# Fitting a nanobody to a putative nitrite reductase subunit

The site on this target, a putative nitrite reductase small subunit from Sarcocystidae, mixes nonpolar and charged side chains across strands and loops. A binder must cover such a surface while compensating any polar groups it strips of water. Binding effects and structures here are computational estimates, untested by experiment.

Target sequence: METQIDSEGRVWYAAYSVEEVQRRPRRMVIDEQPVALWIWKNTPFAVDANCYHAGGALEQAVDIEEVSGQACIRCPLHRYVISIETGESFYQPVEFEKCPQTGKMVPVPLPWKSKGVKQRPHLAKVEGQRVWISLVPRKQPVASDKYAVATLNRE

Starting nanobody: QVQLVESGGGLVQAGGSLRLSCAASGSTFGINNRGWYRQAPGKQRELVAVILSNGKTFYADSVEGRSTISSDNAKNTVYLQLSSLKPEDTAVYYCNANLASLGSRGKSAAYWGQGTQVTVSS

Modelled complex:
Amino acid sequence: METQIDSEGRVWYAAYSVEEVQRRPRRMVIDEQPVALWIWKNTPFAVDANCYHAGGALEQAVDIEEVSGQACIRCPLHRYVISIETGESFYQPVEFEKCPQTGKMVPVPLPWKSKGVKQRPHLAKVEGQRVWISLVPRKQPVASDKYAVATLNRE
Amino acid sequence: QVQLVESGGGLVQAGGSLRLSCAASGSTFGINNRGWYRQAPGKQRELVAVILSNGKTFYADSVEGRSTISSDNAKNTVYLQLSSLKPEDTAVYYCNANLASLGSRGKSAAYWGQGTQVTVSS
């Protein structure tokens, strides 16, 4: 696999071209670790490809939406909201209020909250019309680590 | 904070060998890549070798086959064995370490030692 080492000692692995990632999110395996790639507003992003909750394939999430100022995707299995920028998982709590016209309890959405980093983010850059990835090592535990295998049996 | 201390430099004749050491201390838990760079007078700092936390190594073309990077993770120390030394290898050798950080949002946390001089005489 093609590599570069930058002036600060980070190892960068050559990934897909910018054009390929712009057409759809991509999945690749680097050092037996599956990662998923997106480009949003000309910026590349990479996280662990298998969702922290149940291992869903995050590269299948083609729609990016802004949540709490961050580019986020929804996991295809259980719709968990994951920032591709930070790896944070977000949720939107509700409270129930009585509708004065009907007497029914209706959910009213509250502001988005973060569960913290659940999906390990990796570094990504564009150089020479190509995306490059630098892996974040798994010394500090992140919930997605348990699904960070090249072949995953989902149940 | 991480502190890095190089040792093992000195004067050596062409064709000789040296072993450089770099001890890391302080908050070392998140250290990812360890590496050696060198800077000759009037030149830019250049890569010599890098070792990842999983033991994978990378070498600059100029030293491939003549250098070996290794680590002792229990001592937080990396080594660079230089052999078949040439006058062109004369430089200050610096070690570095990169920390893995989940919260930095792309900010680099690289630490550098103060350097050790290697001089290769003909």
């Amino acid at each position: 696999m093609e590599t570069q080492i930058d002036s600060e000692g980070r190892v960068w692995y050559a990934a897909y071209s910018v054009e390929e990632v712009q057409r759809r999110p991509r999945r690749m395996v680097i050092d037996e670790q599956p990662v998923a790639l997106w480009i949003w507003k000309n910026t590349p992003f990479a996280v662990d490809a298998n969702c922290y909750h149940a291992g869903g394939a995050l590269e299948q999430a083609v729609d990016i939406e802004e949540v709490s100022g961050q580019a986020c995707i929804r996991c295809p299995l259980h719709r968990y909201v994951i920032s591709i920028e930070t790896g944070e998982s977000f949720y939107q709590p509700v409270e129930f209020e009585k509708c004065p016209q009907t007497g029914k309890m209706v959910p009213v959405p509250l502001p988005w909250k973060s569960k913290g980093v659940k999906q390990r983010p990796h570094l990504a850059k564009v150089e020479g019309q190509r995306v490059w990835i630098s892996l974040v090592p798994r010394k500090q535990p992140v919930a997605s680590d348990k699904y960070a295998v090249a072949t995953l049996n989902r149940e | 904070q991480v502190q890095l201390v190089e040792s093992g430099g000195g004067l050596v004749q062409a064709g000789g060998s040296l072993r450089l050491s770099c001890a890391a201390s302080g908050s070392t838990f998140g250290i990812n890549n360890r590496g050696w760079y060198r800077q000759a007078p009037g030149k830019q700092r250049e890569l010599v070798a890098v070792i990842l936390s999983n033991g994978k190594t990378f070498y600059a073309d100029s030293v491939e086959g003549r250098s070996t990077i290794s680590s002792d993770n229990a001592k937080n120390t990396v080594y660079l064995q230089l052999s078949s030394l040439k006058p062109e290898d004369t430089a200050v050798y610096y070690c570095n370490a990169n920390l893995a950080s989940l919260g930095s949002r792309g900010k680099s946390a690289a630490y550098w030692g103060q350097g050790t001089q290697v001089t290769v005489s003909s």

Numbering is sequential along each chain, not by an antibody convention. Every replacement is in the nanobody, mostly in its binding loops, CDR1 to CDR3. Each variant is built on and compared with the baseline, the best design so far. Initially this is the starting nanobody, which has no reliable modeled pose.

## Variant 1

What follows from changing asparagine 96 to alanine and glycine 106 to leucine in CDR3?

The predicted effect is negative. One replacement removes a polar amide and the other adds nonpolar bulk, but neither design docks reliably, so contacts cannot explain the difference.

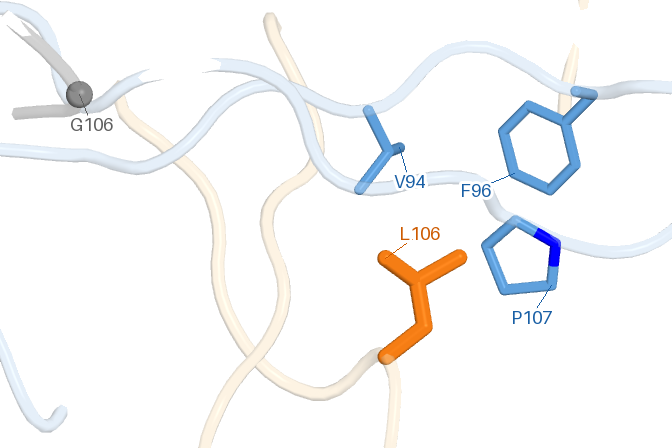
Glycine 106 to leucine near target Val94, Phe96 and Pro107, with the old binder laid onto the new pose; close-ups show old side chains gray, new ones orange and target residues blue. The close-ups each come from a single predicted structure, whose polar contacts are dashed; the description keeps to bonds found in a majority of the models.

## Variant 2

How does the design fare with phenylalanine 29 to serine in CDR1 and serine 108 to tyrosine in CDR3?

It is inferior by the score. One loop loses an aromatic ring and another gains one, yet the pose remains too uncertain to interpret.

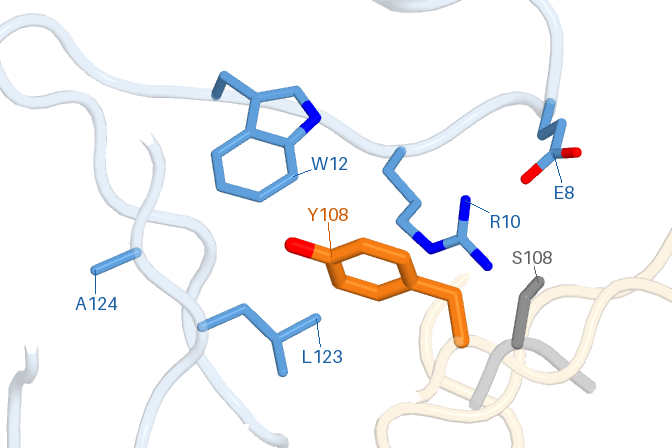
Serine 108 to tyrosine, with target Glu8, Arg10, Trp12 and Leu123.

## Variant 3

What happens when CDR3 takes asparagine 98 to aspartate and leucine 102 to serine?

Predicted binding is weaker. The loop becomes more polar and gains a negative charge, but without a dependable pose the cause is unclear. The starting design remains the baseline.

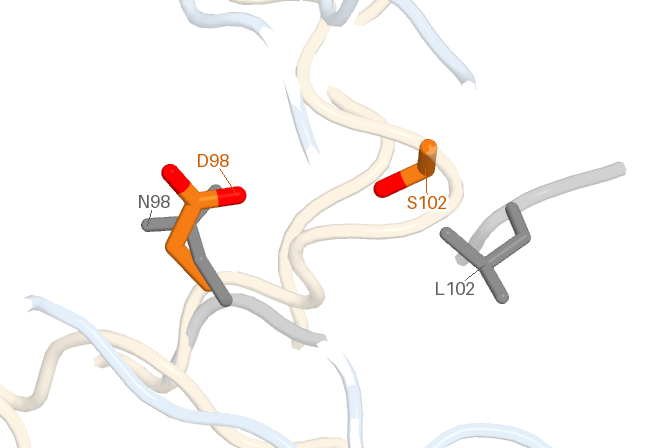
Asparagine 98 to aspartate and leucine 102 to serine, with the old binder laid onto the new pose and no target residue close enough to draw.

## Variant 4

What is the effect of asparagine 98 to valine, alanine 100 to valine and glycine 106 to leucine, all in CDR3?

The predicted effect is strongly positive, and all three enter the baseline. A credible pose emerges: Val98 rests against the target's Gly9 and Arg10, Val100 against its Val136, and Leu106 against its Pro121, His122, Leu123 and Val136.

Branched nonpolar side chains plausibly suit this surface because they bury hydrocarbon, including the stem of an arginine. The credit is shared, since Leu106 also appears in variant 1 without producing a reliable pose.

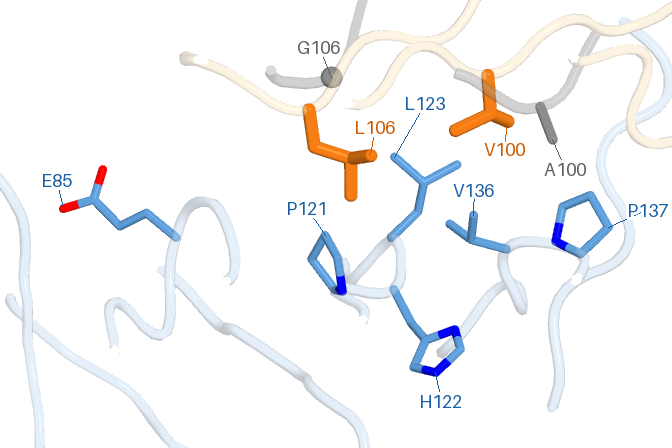
Glycine 106 to leucine and alanine 100 to valine, with target Pro121, His122, Leu123 and Val136.

## Variant 5

How do leucine 106 to glycine and alanine 109 to threonine affect CDR3?

Together they are predicted to be harmful. Gly106 only grazes the target's Leu123, giving up the leucine's broad packing, and Thr109 loses alanine's faint contact with target Arg10. The binder's Leu102 gains target Val142, but this apparently cannot make up for the uncovered patch.

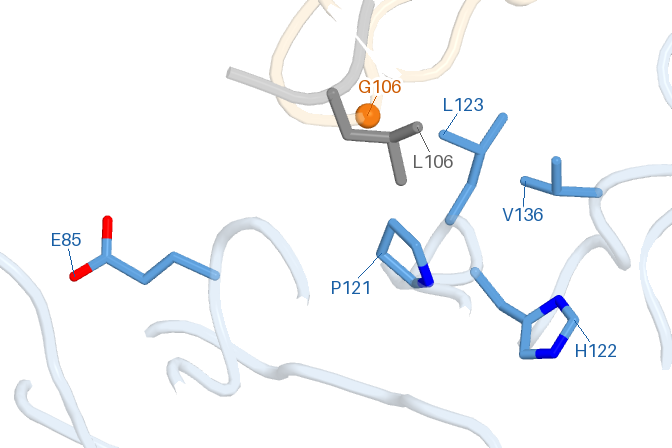
Leucine 106 to glycine, with target Pro121, His122, Leu123 and Val136.

## Variant 6

What comes of serine 53 to tyrosine in CDR2, with serine 104 to threonine and serine 108 to alanine in CDR3?

Predicted binding weakens. Ser53 only brushes the target's Pro137, whereas Tyr53 lies against it and Lys139, which the binder's Phe29 now also meets. Thr104, like serine, skims target Gln70, Thr86 and Glu88.

Ala108 packs against target Leu123 but loses serine's backbone and side-chain hydrogen bonding to target Arg10. That polar loss may outweigh the added packing, though it is not tested alone.

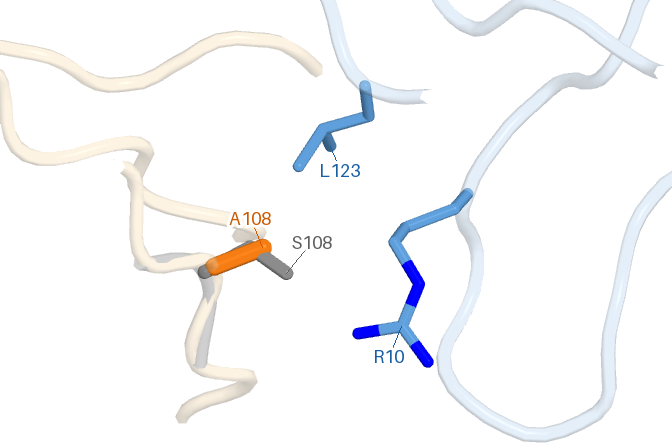
Serine 108 to alanine, with target Arg10 and Leu123.

## Variant 7

In CDR2, what do lysine 56 to asparagine and phenylalanine 58 to valine do?

The variant scores as inferior to the baseline. Neutral Asn56 cannot keep lysine's salt bridge with the target's Asp31. The smaller Val58 holds on to target Ile5 but no longer reaches Val11. Either loss could matter, despite a new contact between binder Phe29 and target Lys139.

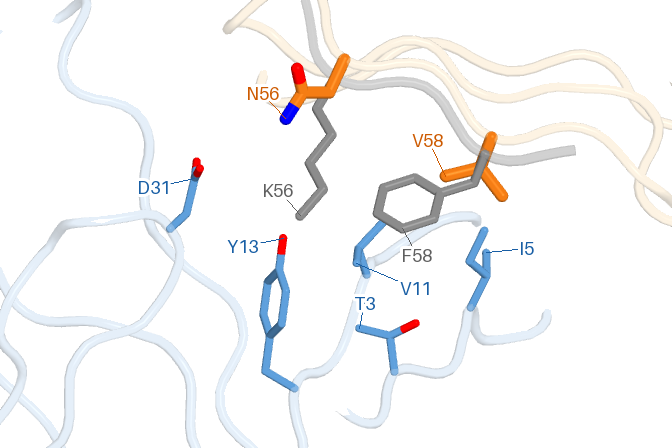
Phenylalanine 58 to valine and lysine 56 to asparagine, with target Ile5, Val11 and Asp31.

## Variant 8

What results from pairing leucine 102 to serine with leucine 106 to glycine in CDR3?

The predicted effect is strongly negative, and no reliable pose survives. In the baseline, Leu102 lies against the target's Pro121 and Gln140, while Leu106 covers the patch around its Leu123. Variant 5 keeps a pose with Gly106, which suggests that the two leucines share the work of anchoring this loop.

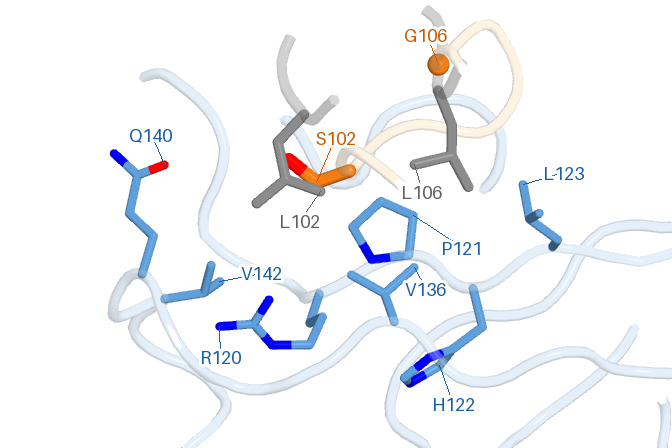
Leucine 102 to serine and leucine 106 to glycine, with target Pro121, Leu123, Val136 and Gln140.

## Variant 9

How does CDR3 respond to serine 104 to lysine and alanine 110 to glycine?

These replacements are predicted to be harmful. Of serine's light contacts, Lys104 keeps only the target's Thr86 and forms no salt bridge with Glu88. Without alanine's methyl group, Gly110 scarcely meets target Glu8. The binder's framework Tyr37 also loses its hydrogen bond to the target's Gly9 backbone, so this edge of the interface may be loosening.

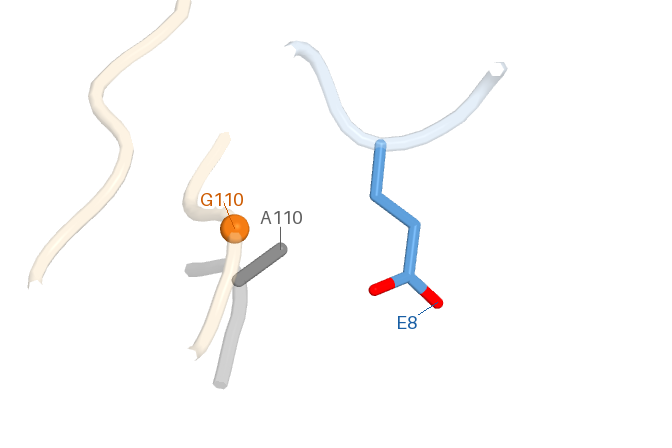
Alanine 110 to glycine, with target Glu8.

## Variant 10

What about leucine 52 to phenylalanine and phenylalanine 58 to tyrosine in CDR2, plus arginine 105 to asparagine in CDR3?

Predicted binding is much weaker, and the pose becomes uncertain. In the baseline, Leu52 and Phe58 both meet the target's Val11, with Phe58 also covering its Ile5, while Arg105 just brushes target Thr86. An extra ring and hydroxyl might crowd the nonpolar strand surface, but no single replacement can be blamed.

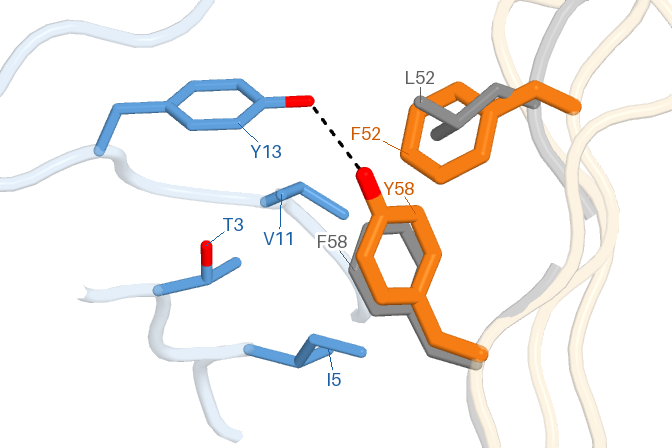
Leucine 52 to phenylalanine and phenylalanine 58 to tyrosine, with target Thr3, Ile5, Val11 and Tyr13.

## Variant 11

Where do phenylalanine 58 to leucine in CDR2 and leucine 102 to isoleucine in CDR3 leave the design?

The pair is predicted to be harmless but no real gain, so the baseline stands. Leu58 preserves packing on the target's Ile5 and Val11. Ile102 keeps target Pro121 and trades Gln140 for Val117 and Val136, while binder Tyr37 loses its hydrogen bond to target Gly9. Both positions appear to accept another sizable nonpolar side chain.

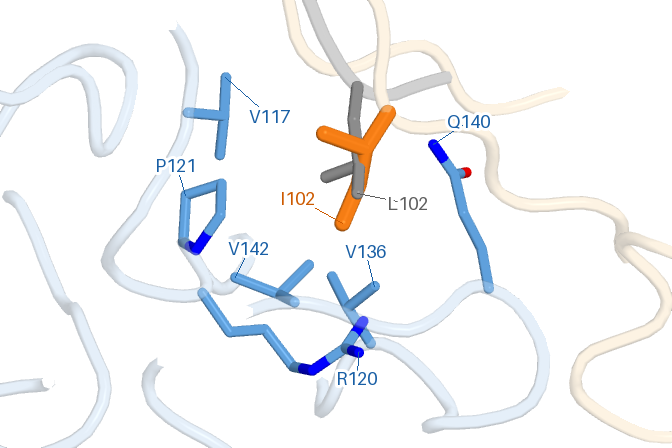
Leucine 102 to isoleucine, with target Val117, Pro121, Val136 and Gln140.

## Variant 12

What is the result of phenylalanine 58 to histidine in CDR2, with leucine 102 to serine and glycine 103 to serine in CDR3?

The variant is far inferior by the score and has no dependable pose. Polar groups replace the hydrocarbon covering the target's Ile5, Val11 and Pro121, plausibly weakening both loops' hold. Gly103 lightly touches target Thr86, Glu88 and Val117 in the baseline, and a serine there could also restrict the backbone.

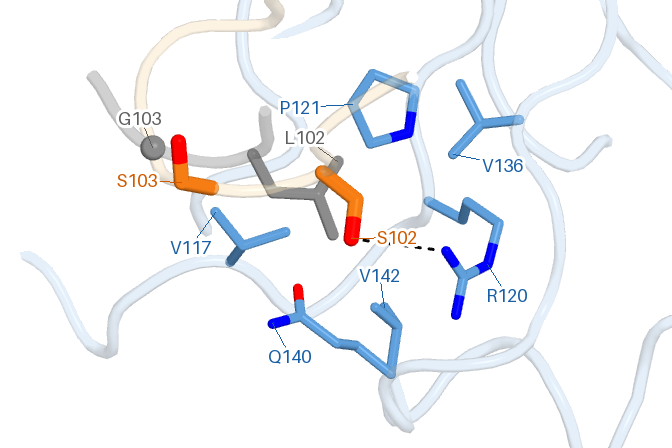
Leucine 102 to serine and glycine 103 to serine, with target Val117, Pro121 and Gln140.

## Variant 13

What follows from serine 53 to threonine in CDR2 and lysine 107 to threonine in CDR3?

Predicted binding is stronger, and both join the baseline. Threonine's extra methyl group turns a glancing contact with the target's Pro137 into packing. Position 107 has no stable target contact before or after, and binder Leu106 loses target His122. Packing at Pro137 may help, but it is not isolated here and also occurs in the weaker variant 6.

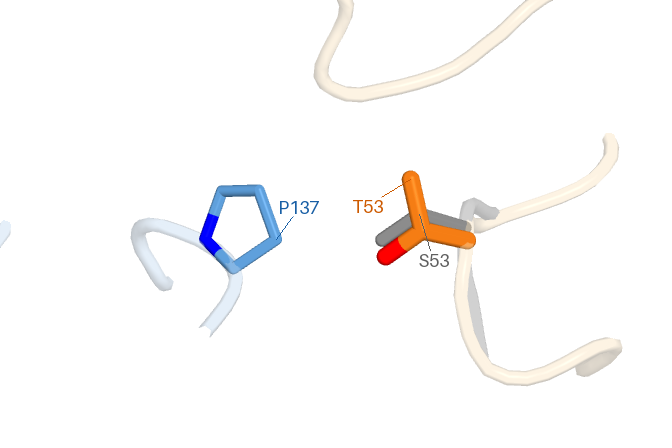
Serine 53 to threonine, with target Pro137.

## Variant 14

How does the design fare with valine 98 to glutamate and leucine 106 to methionine in CDR3?

The pair is predicted to be very harmful. Glu98 still packs against the target's Arg10 and adds a salt bridge to it, but loses Gly9. Met106 meets target Pro121 and Leu123, as leucine does. The contacts hardly explain so large a drop. Dehydrating a carboxylate may cost more than the salt bridge returns, or flexible methionine may fit less well.

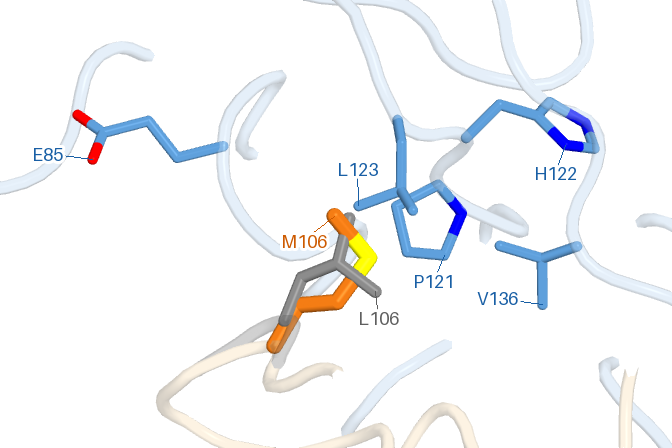
Leucine 106 to methionine, with target Pro121, His122, Leu123 and Val136.

## Variant 15

What happens with glycine 30 to arginine and arginine 34 to methionine in CDR1?

The predicted effect is positive, and both are kept. Arg30 just reaches the target's Gln140, where glycine has no lasting contact, and neither residue at 34 steadily touches the target.

Elsewhere, binder Thr28 and Val100 gain backbone hydrogen bonds to target Lys139 and Gln140, respectively. Binder Phe58 adds target Thr3, while binder Ser108 loses packing on target Leu123. The benefit may therefore be indirect, through a shift in how the loops sit.

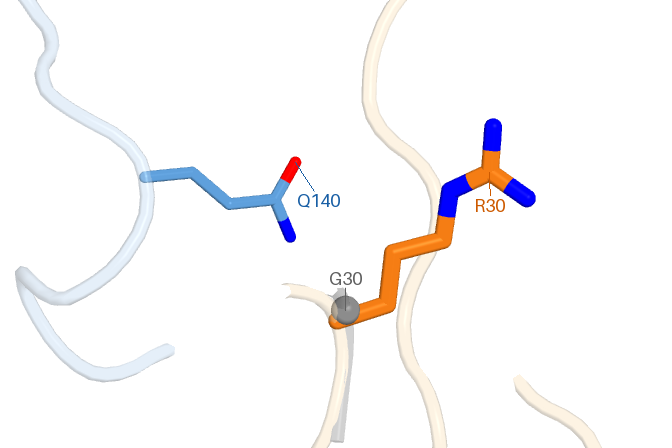
Glycine 30 to arginine, with target Gln140.

## What this target wants from a binder

Variant 15 is the best design overall, far superior to the start by the score and with a confidently modeled interface. It carries Arg30, Met34, Thr53, Val98, Val100, Leu106 and Thr107.

Final sequence: QVQLVESGGGLVQAGGSLRLSCAASGSTFRINNMGWYRQAPGKQRELVAVILTNGKTFYADSVEGRSTISSDNAKNTVYLQLSSLKPEDTAVYYCNAVLVSLGSRLTSAAYWGQGTQVTVSS

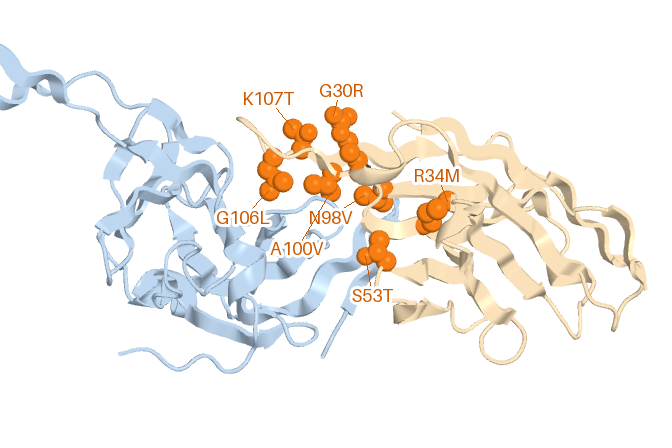
The final complex, with the target pale blue, the binder pale orange and side chains that differ from the start as orange spheres.

The predictions favor nonpolar side chains in two regions. In CDR3, valines at 98 and 100, leucine or isoleucine at 102 and leucine at 106 cover the target's Gly9, Arg10, Pro121, Leu123 and Val136. In CDR2, Leu52 and phenylalanine or leucine at 58 cover its Ile5 and Val11. At the margins, the compact Thr53 and Ala110 suit target Pro137 and Glu8, respectively.

They also favor keeping the polar partners: binder Lys56 with target Asp31, Ser108 with Arg10, and Asn96 and Tyr37 with the backbone of Glu8 and Gly9.

They disfavor combinations that strip the CDR3 leucines, put an acid at 98, make 58 small or polar, or add bulk at 52 and 58 together. Because replacements are tested in groups, these preferences are inferences about each position, and a new contact alone does not ensure stronger predicted binding.